Client: What is the target, and where does the binder sit?

Consultant: It is a dynein light chain from an unclassified Coemansia. The site is an exposed strand edge, flanked by a helix and a hydrophobic sheet face.

Client: Here is the target sequence: MTHETNECAVQPSIMHKFRASVAQPILHSILHAELAHAVYMAEQVEALGTKLGVEISSRLASEPGWDRYKFITNVVVSQPGPGSRMSSSCVWDSNCDCVVRESFVSPNIRCTASVFAIYCY

And the starting minibinder, 64 residues long: MIKIIEFFTIFVENRIYTFKLETESEEPPDPKDIEKREGITKKFVEEALKTKDPEKIKLEDFEN

Modelled complex:
Amino acid sequence: MTHETNECAVQPSIMHKFRASVAQPILHSILHAELAHAVYMAEQVEALGTKLGVEISSRLASEPGWDRYKFITNVVVSQPGPGSRMSSSCVWDSNCDCVVRESFVSPNIRCTASVFAIYCY
Amino acid sequence: MIKIIEFFTIFVENRIYTFKLETESEEPPDPKDIEKREGITKKFVEEALKTKDPEKIKLEDFEN
Repeated sequence: MTHETNECAVQPSIMHKFRASVAQPILHSILHAELAHAVYMAEQVEALGTKLGVEISSRLASEPGWDRYKFITNVVVSQPGPGSRMSSSCVWDSNCDCVVRESFVSPNIRCTASVFAIYCY
Repeated sequence: MIKIIEFFTIFVENRIYTFKLETESEEPPDPKDIEKREGITKKFVEEALKTKDPEKIKLEDFEN
């Protein structure tokens, strides 16, 4: 009858459930490691964006307990520029309870990564 | 004008599917163009979340 029985049976379920608060530092670390010295270069940006998307998705999927998740990672890369918004705004609301977002901005490149996760039983 | 390139990665069952969308933006960006691009992203993500066959997704179906 109660969900408590299932939750007790999987006490580590909190550690297995996707949590944005756990994922966001991971995104932050990856973005900063990959982009700290990056410069937007047209011939290299495709490889960079693809690498980020794969690296973010693979890293999150490797977390203990998250191997049954489907991850959709949206990476938006743009040239540096004054004041322009380059990524999705807050229009993606809380109805997708499994979303995390992090941005990296430097004089040489701008990037925003958004991850959407859904558990696949 | 600045170039904006979006990458989408679907990771499921140890399989990886990638997609790329290029657009350009004025400086400062026109709010209507921001909304349109965000709409495309939203539609893509909604489809990607639902699909059982990511290889069947055609990004061009979302660009208009």

Consultant: The binder's first strand pairs with the target strand around F71 to V77, while its helix lies against target I72, W92, F116 and I118. All structures and changes in binding here are computed, not measured. Each trial is compared with the best design so far, called the reference.

Client: What do F11L and R37V do in trial 1?

Consultant: Binder F11 rests against target S57, S58 and A61, its backbone hydrogen-bonded to F71; binder R37 grazes target M86. The pair gives a predicted gain and is carried forward. L11 keeps the same partners, V37 has no stable contact, and backbone bonds to target V77 and Q79 disappear, so the contacts do not explain the gain.

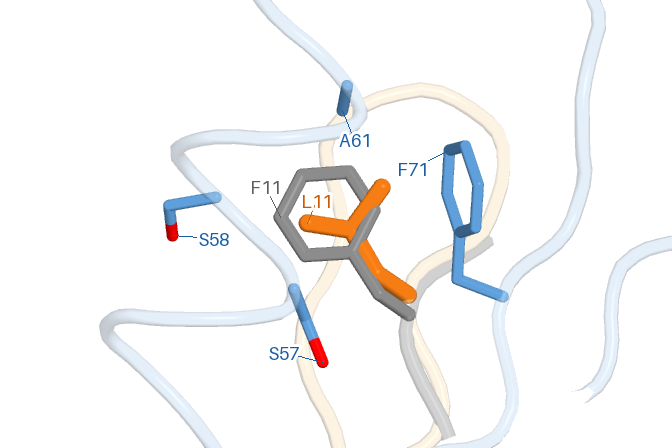
F11L beside target S57, S58, A61 and F71, with the old side chain gray, the new one orange and target residues blue. The close-ups each come from a single predicted structure, whose polar contacts are dashed; some don't hold up in repeat predictions, and the text doesn't count them.

Client: And E6Q, I10L, V12A and I16P in trial 2?

Consultant: Binder E6 hydrogen-bonds to target N74, I10 skims the target strand, and V12 and I16 meet target K70 and V54, respectively. This variant is a poorer predicted binder. L10 reaches target K70 as A12 lets go, and binder L11 loses its bond to target F71. Proline may distort the binder's second strand, though no mutation is isolated.

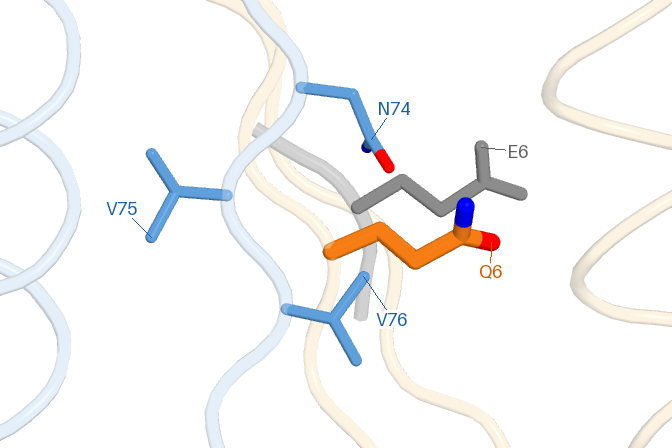
E6Q with target N74, V75 and V76.

Client: Trial 3 combines M1S, K3R, K42Q and L49M. What happens?

Consultant: Binder M1 and K3 have no lasting contacts, K42 touches target W92, and L49 lies against target I72 and I118. The set is computed to be favorable and becomes the reference. M49 adds target W92 and F116, while the other three gain nothing. Its longer, flexible chain plausibly fills this hydrophobic patch better, but cannot take sole credit.

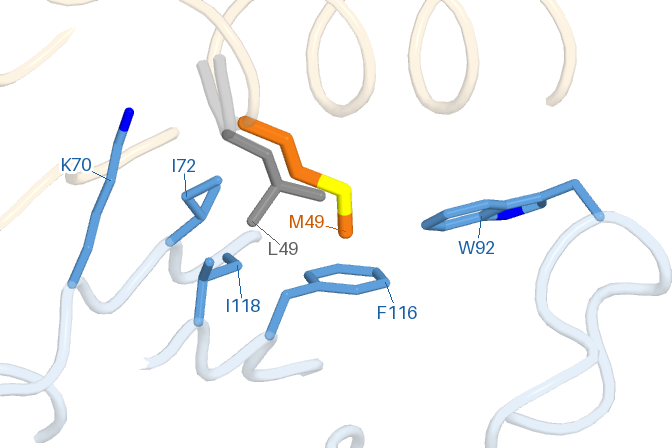
L49M among target K70, I72, W92, F116 and I118.

Client: What about trial 4, with R3W, E6T, F8I and V45T?

Consultant: Binder R3 has no stable partner, E6 now only brushes the target strand, F8 touches target N74, and binder V45 meets target F116. The result is a predicted loss. Yet W3 gains a backbone bond to target Q79, and T45 hydrogen-bonds to target N74. Losing an aromatic ring or burying a hydroxyl may cost more than these bonds return.

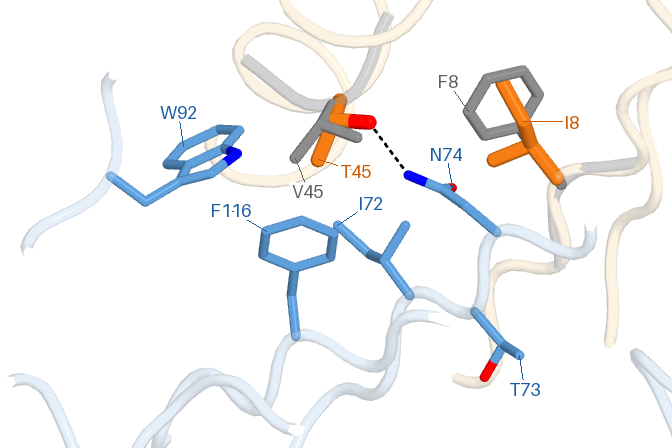
V45T and F8I near target I72, N74, W92 and F116.

Client: How do E6K and F7Y fare in trial 5?

Consultant: Binder E6 lightly touches target N74 to V76, and F7 nestles against target V45, E46, G49 and V75. The variant is predicted to bind far worse. No reliable pose emerges, so new contacts cannot be read. The charge reversal, the added hydroxyl in a snug site, or both could be responsible.

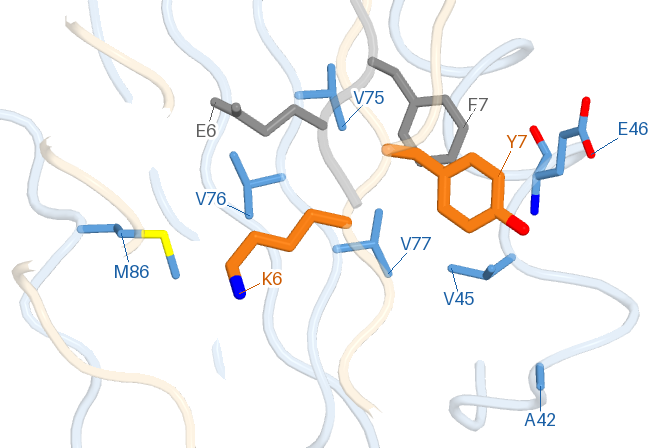
F7Y and E6K laid onto the reference pose, near target V45, E46 and V75 to V77.

Client: Trial 6 makes F7Q and E22F. What follows?

Consultant: Binder F7 sits between the target's helix and strand, while E22 has no regular partner. Predicted binding is about the same, so the reference stays. Q7 keeps the backbone bond to target V75 and touches G49 and T50, while F22 reaches target E46. The new ring may compensate for the one removed.

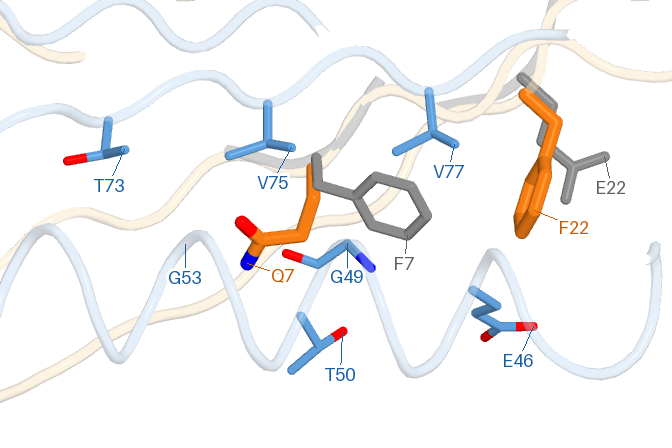
F7Q and E22F with target E46, G49, T50 and V75.

Client: And E27D with K50H, in trial 7?

Consultant: Binder E27 only grazes target Q79, as K50 does target K70. The pair is computed to be roughly neutral and is not kept. D27 has no stable contact and H50 remains marginal, suggesting that these side chains contribute little.

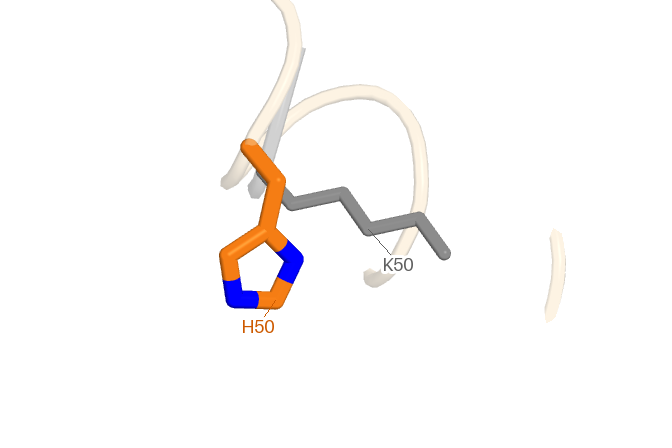
K50H, with no target residue close enough to be drawn.

Client: What comes of E6Q, D30S, E38D and M49K in trial 8?

Consultant: Of the four, only binder M49 is well engaged, covering target I72, W92, F116 and I118. There is essentially no predicted change, and the reference holds. K49 retains only I118 from that patch but forms a salt bridge with target D97, which may repay the lost hydrophobic contact.

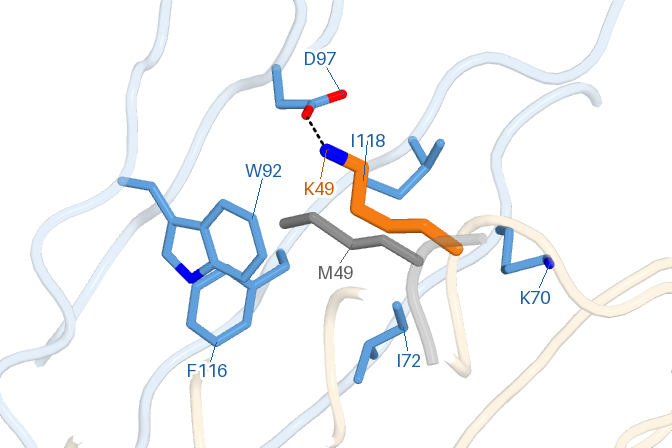
M49K among target K70, I72, W92, D97, F116 and I118.

Client: Trial 9 pairs E6S with L11I. How does it do?

Consultant: Binder E6 skims the target strand; L11 touches target S57 and A61 and bonds to the F71 backbone. The predicted loss is large. S6 stays peripheral, while I11 touches target S57 and S58 but loses A61 and the F71 bond. Isoleucine branches next to the backbone, which may disturb strand pairing here, although E6S could contribute.

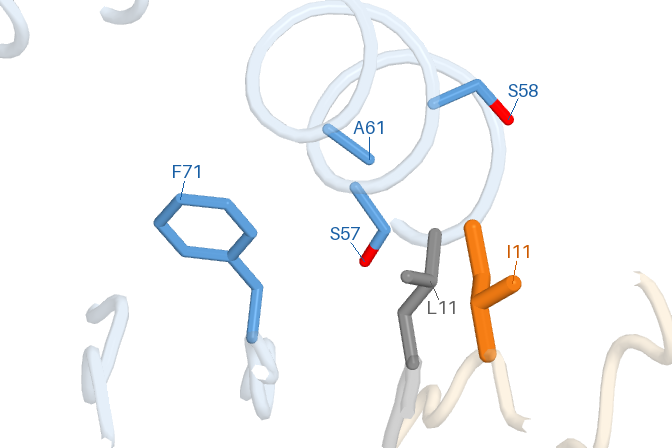
L11I beside target S57, S58, A61 and F71.

Client: What of R3I, I4W, T9D and V12F in trial 10?

Consultant: Binder T9 lies against target G53 and V54, with a backbone bond to T73. Binder I4 meets target M86, V12 meets target K70, and R3 is unengaged. This is a far poorer predicted binder. The pose shifts: D9 now pairs with target V75 and binder F7 with target V77, a slip of two residues. Aspartate may be unwelcome against the target helix, though the bulky new aromatics could also drive the shift.

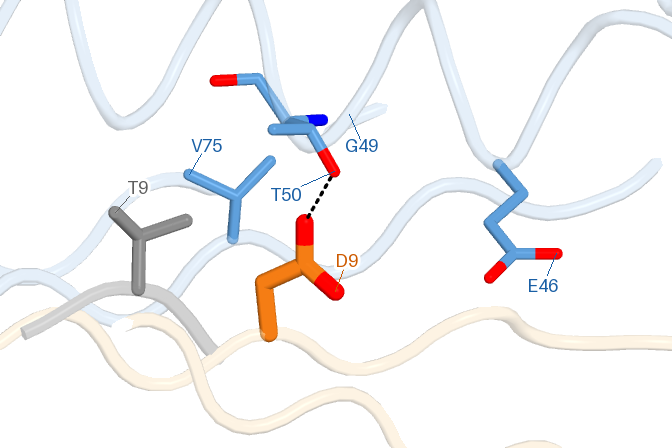
T9D with target E46, G49, T50 and V75, the old binder laid onto the new pose.

Client: And trial 11, I4V with L11P?

Consultant: Binder I4 touches target M86, and L11 pairs with target F71. The combination is computed to be strongly unfavorable, and its placement is too uncertain to interpret. Proline lacks an amide hydrogen and restricts the backbone, so disrupted strand pairing is a likely cause.

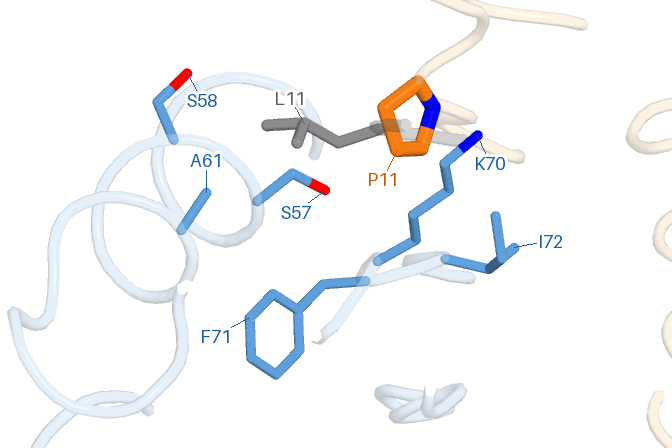
L11P near target S57, A61, K70, F71 and I72.

Client: How about F7L and L11Y in trial 12?

Consultant: Both binder residues face the target helix, F7 at V45, E46 and G49, and L11 at S57 and A61. The variant is predicted to bind about as well, leaving the reference in place. Backbone bonds to target V75 and F71 survive, and Y11 adds target S58. Position 11 apparently has room for a ring, as the starting phenylalanine also suggests.

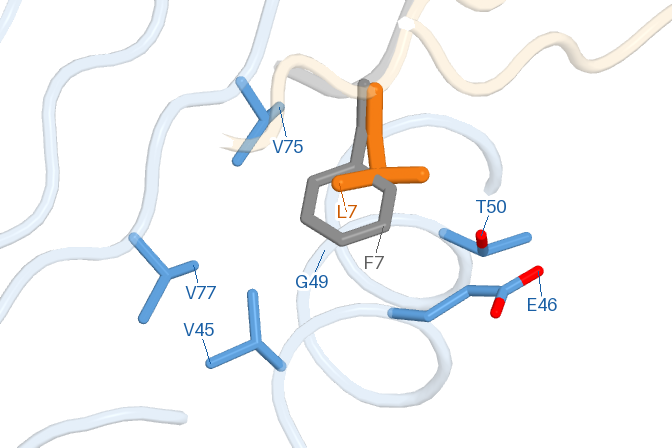
F7L with target V45, E46, G49 and V75.

Client: Trial 13 introduces I5Y and M49L. What is the result?

Consultant: Binder I5 brushes target V45 and V75 to V77, while M49 spans the hydrophobic patch. Together the mutations bring a predicted loss. Y5 gains a backbone bond to target V77, but L49 misses target W92 and F116. That agrees with trial 3 in suggesting methionine over leucine, though neither trial isolates it.

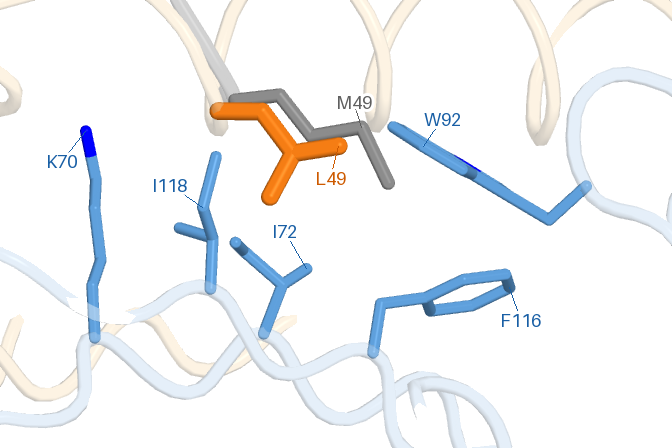
M49L among target K70, I72, W92, F116 and I118.

Client: What do L11D and E26P do in trial 14?

Consultant: Binder L11 leans on target S57 and A61; E26 is in a loop without lasting contact. Binding is predicted to be far worse. D11 keeps the backbone bond to target F71 but loses the helix contacts. The bond alone seems insufficient without a largely nonpolar side chain, though the loop proline may also matter.

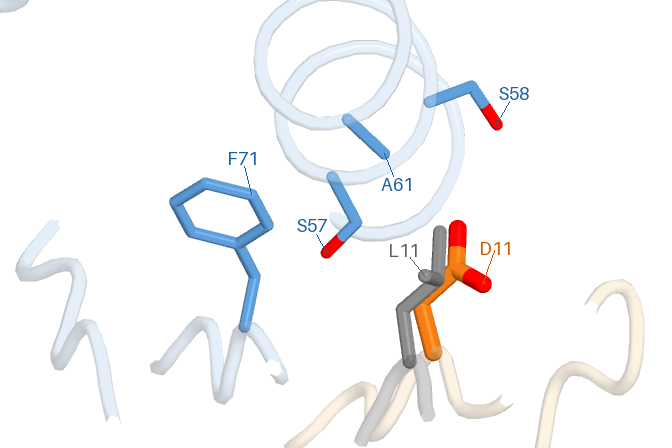
L11D beside target S57, S58, A61 and F71.

Client: And F7M, L11M, I16L and V37R in trial 15?

Consultant: Binder F7, L11 and I16 line the target helix, while V37 is unengaged. The set is computed to be unfavorable. M7, M11 and L16 still touch that helix and R37 grazes target M86, but M7 loses side-chain contact with target V45 and V75. With so much retained, the contacts offer no clear explanation.

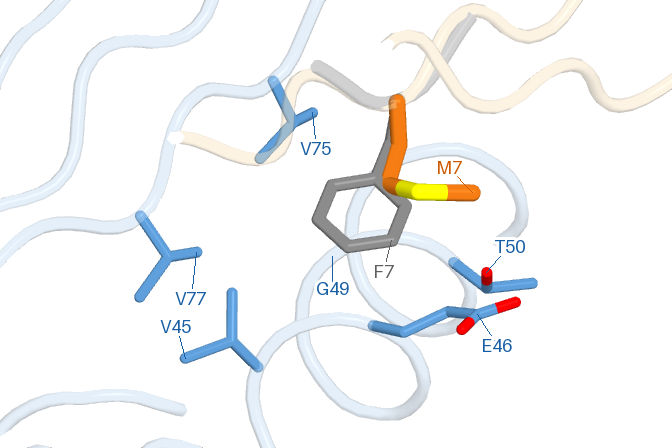
F7M with target V45, E46, G49, T50 and V75.

Client: Trial 16 takes F8I and V45T on their own. What happens?

Consultant: Binder F8 covers target N74, and binder V45 meets target F116. A large predicted loss follows. I8 hardly reaches target N74, and T45 sits against target I72 and F116 without the hydrogen bond seen in trial 4. Lost packing or an unsatisfied hydroxyl could explain it, and R3W and E6T may soften the damage in that earlier trial.

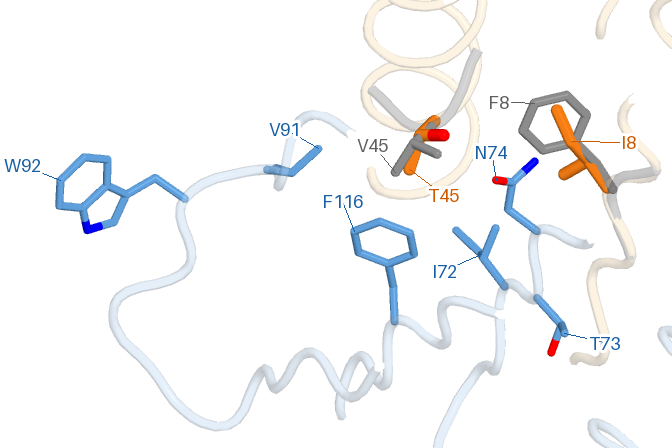
V45T and F8I near target I72, N74, V91, W92 and F116.

Client: Which design is best overall?

Consultant: The one from trial 3, a better predicted binder than the start, with a confidently modelled interface. It carries M1S, K3R, F11L, R37V, K42Q and L49M.

Its sequence is: SIRIIEFFTILVENRIYTFKLETESEEPPDPKDIEKVEGITQKFVEEAMKTKDPEKIKLEDFEN

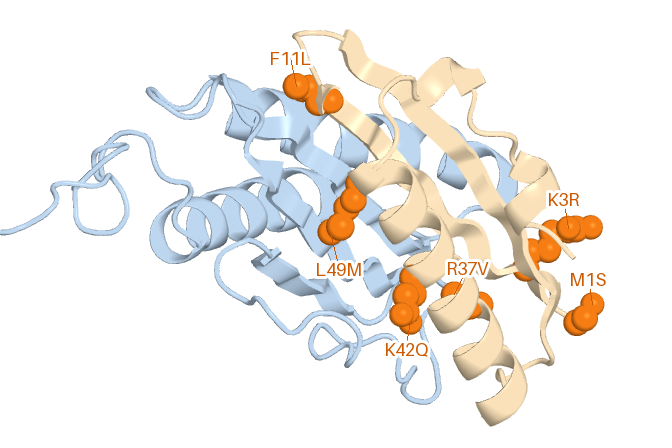
The final complex, target pale blue and binder pale orange, with side chains that differ from the start as orange spheres.

Client: So what does this target want from a binder?

Consultant: The predictions favor a strand held in register, with binder positions 7, 9 and 11 bonded to the backbone of target V75, T73 and F71. Their side chains face the target helix. Phenylalanine suits 7, though leucine and glutamine are tolerated in combination; small, uncharged threonine suits 9; and leucine or an aromatic suits 11.

On the sheet face, they favor binder F8 over target N74, nonpolar valine at binder 45, and a long side chain at binder 49: methionine across the hydrophobic patch, or perhaps lysine reaching target D97.

They argue against aspartate at binder 9 or 11, proline in the strands, isoleucine at 11, and the pairs E6K with F7Y and F8I with V45T. Every trial changes several residues, so preferences at single positions remain inferences.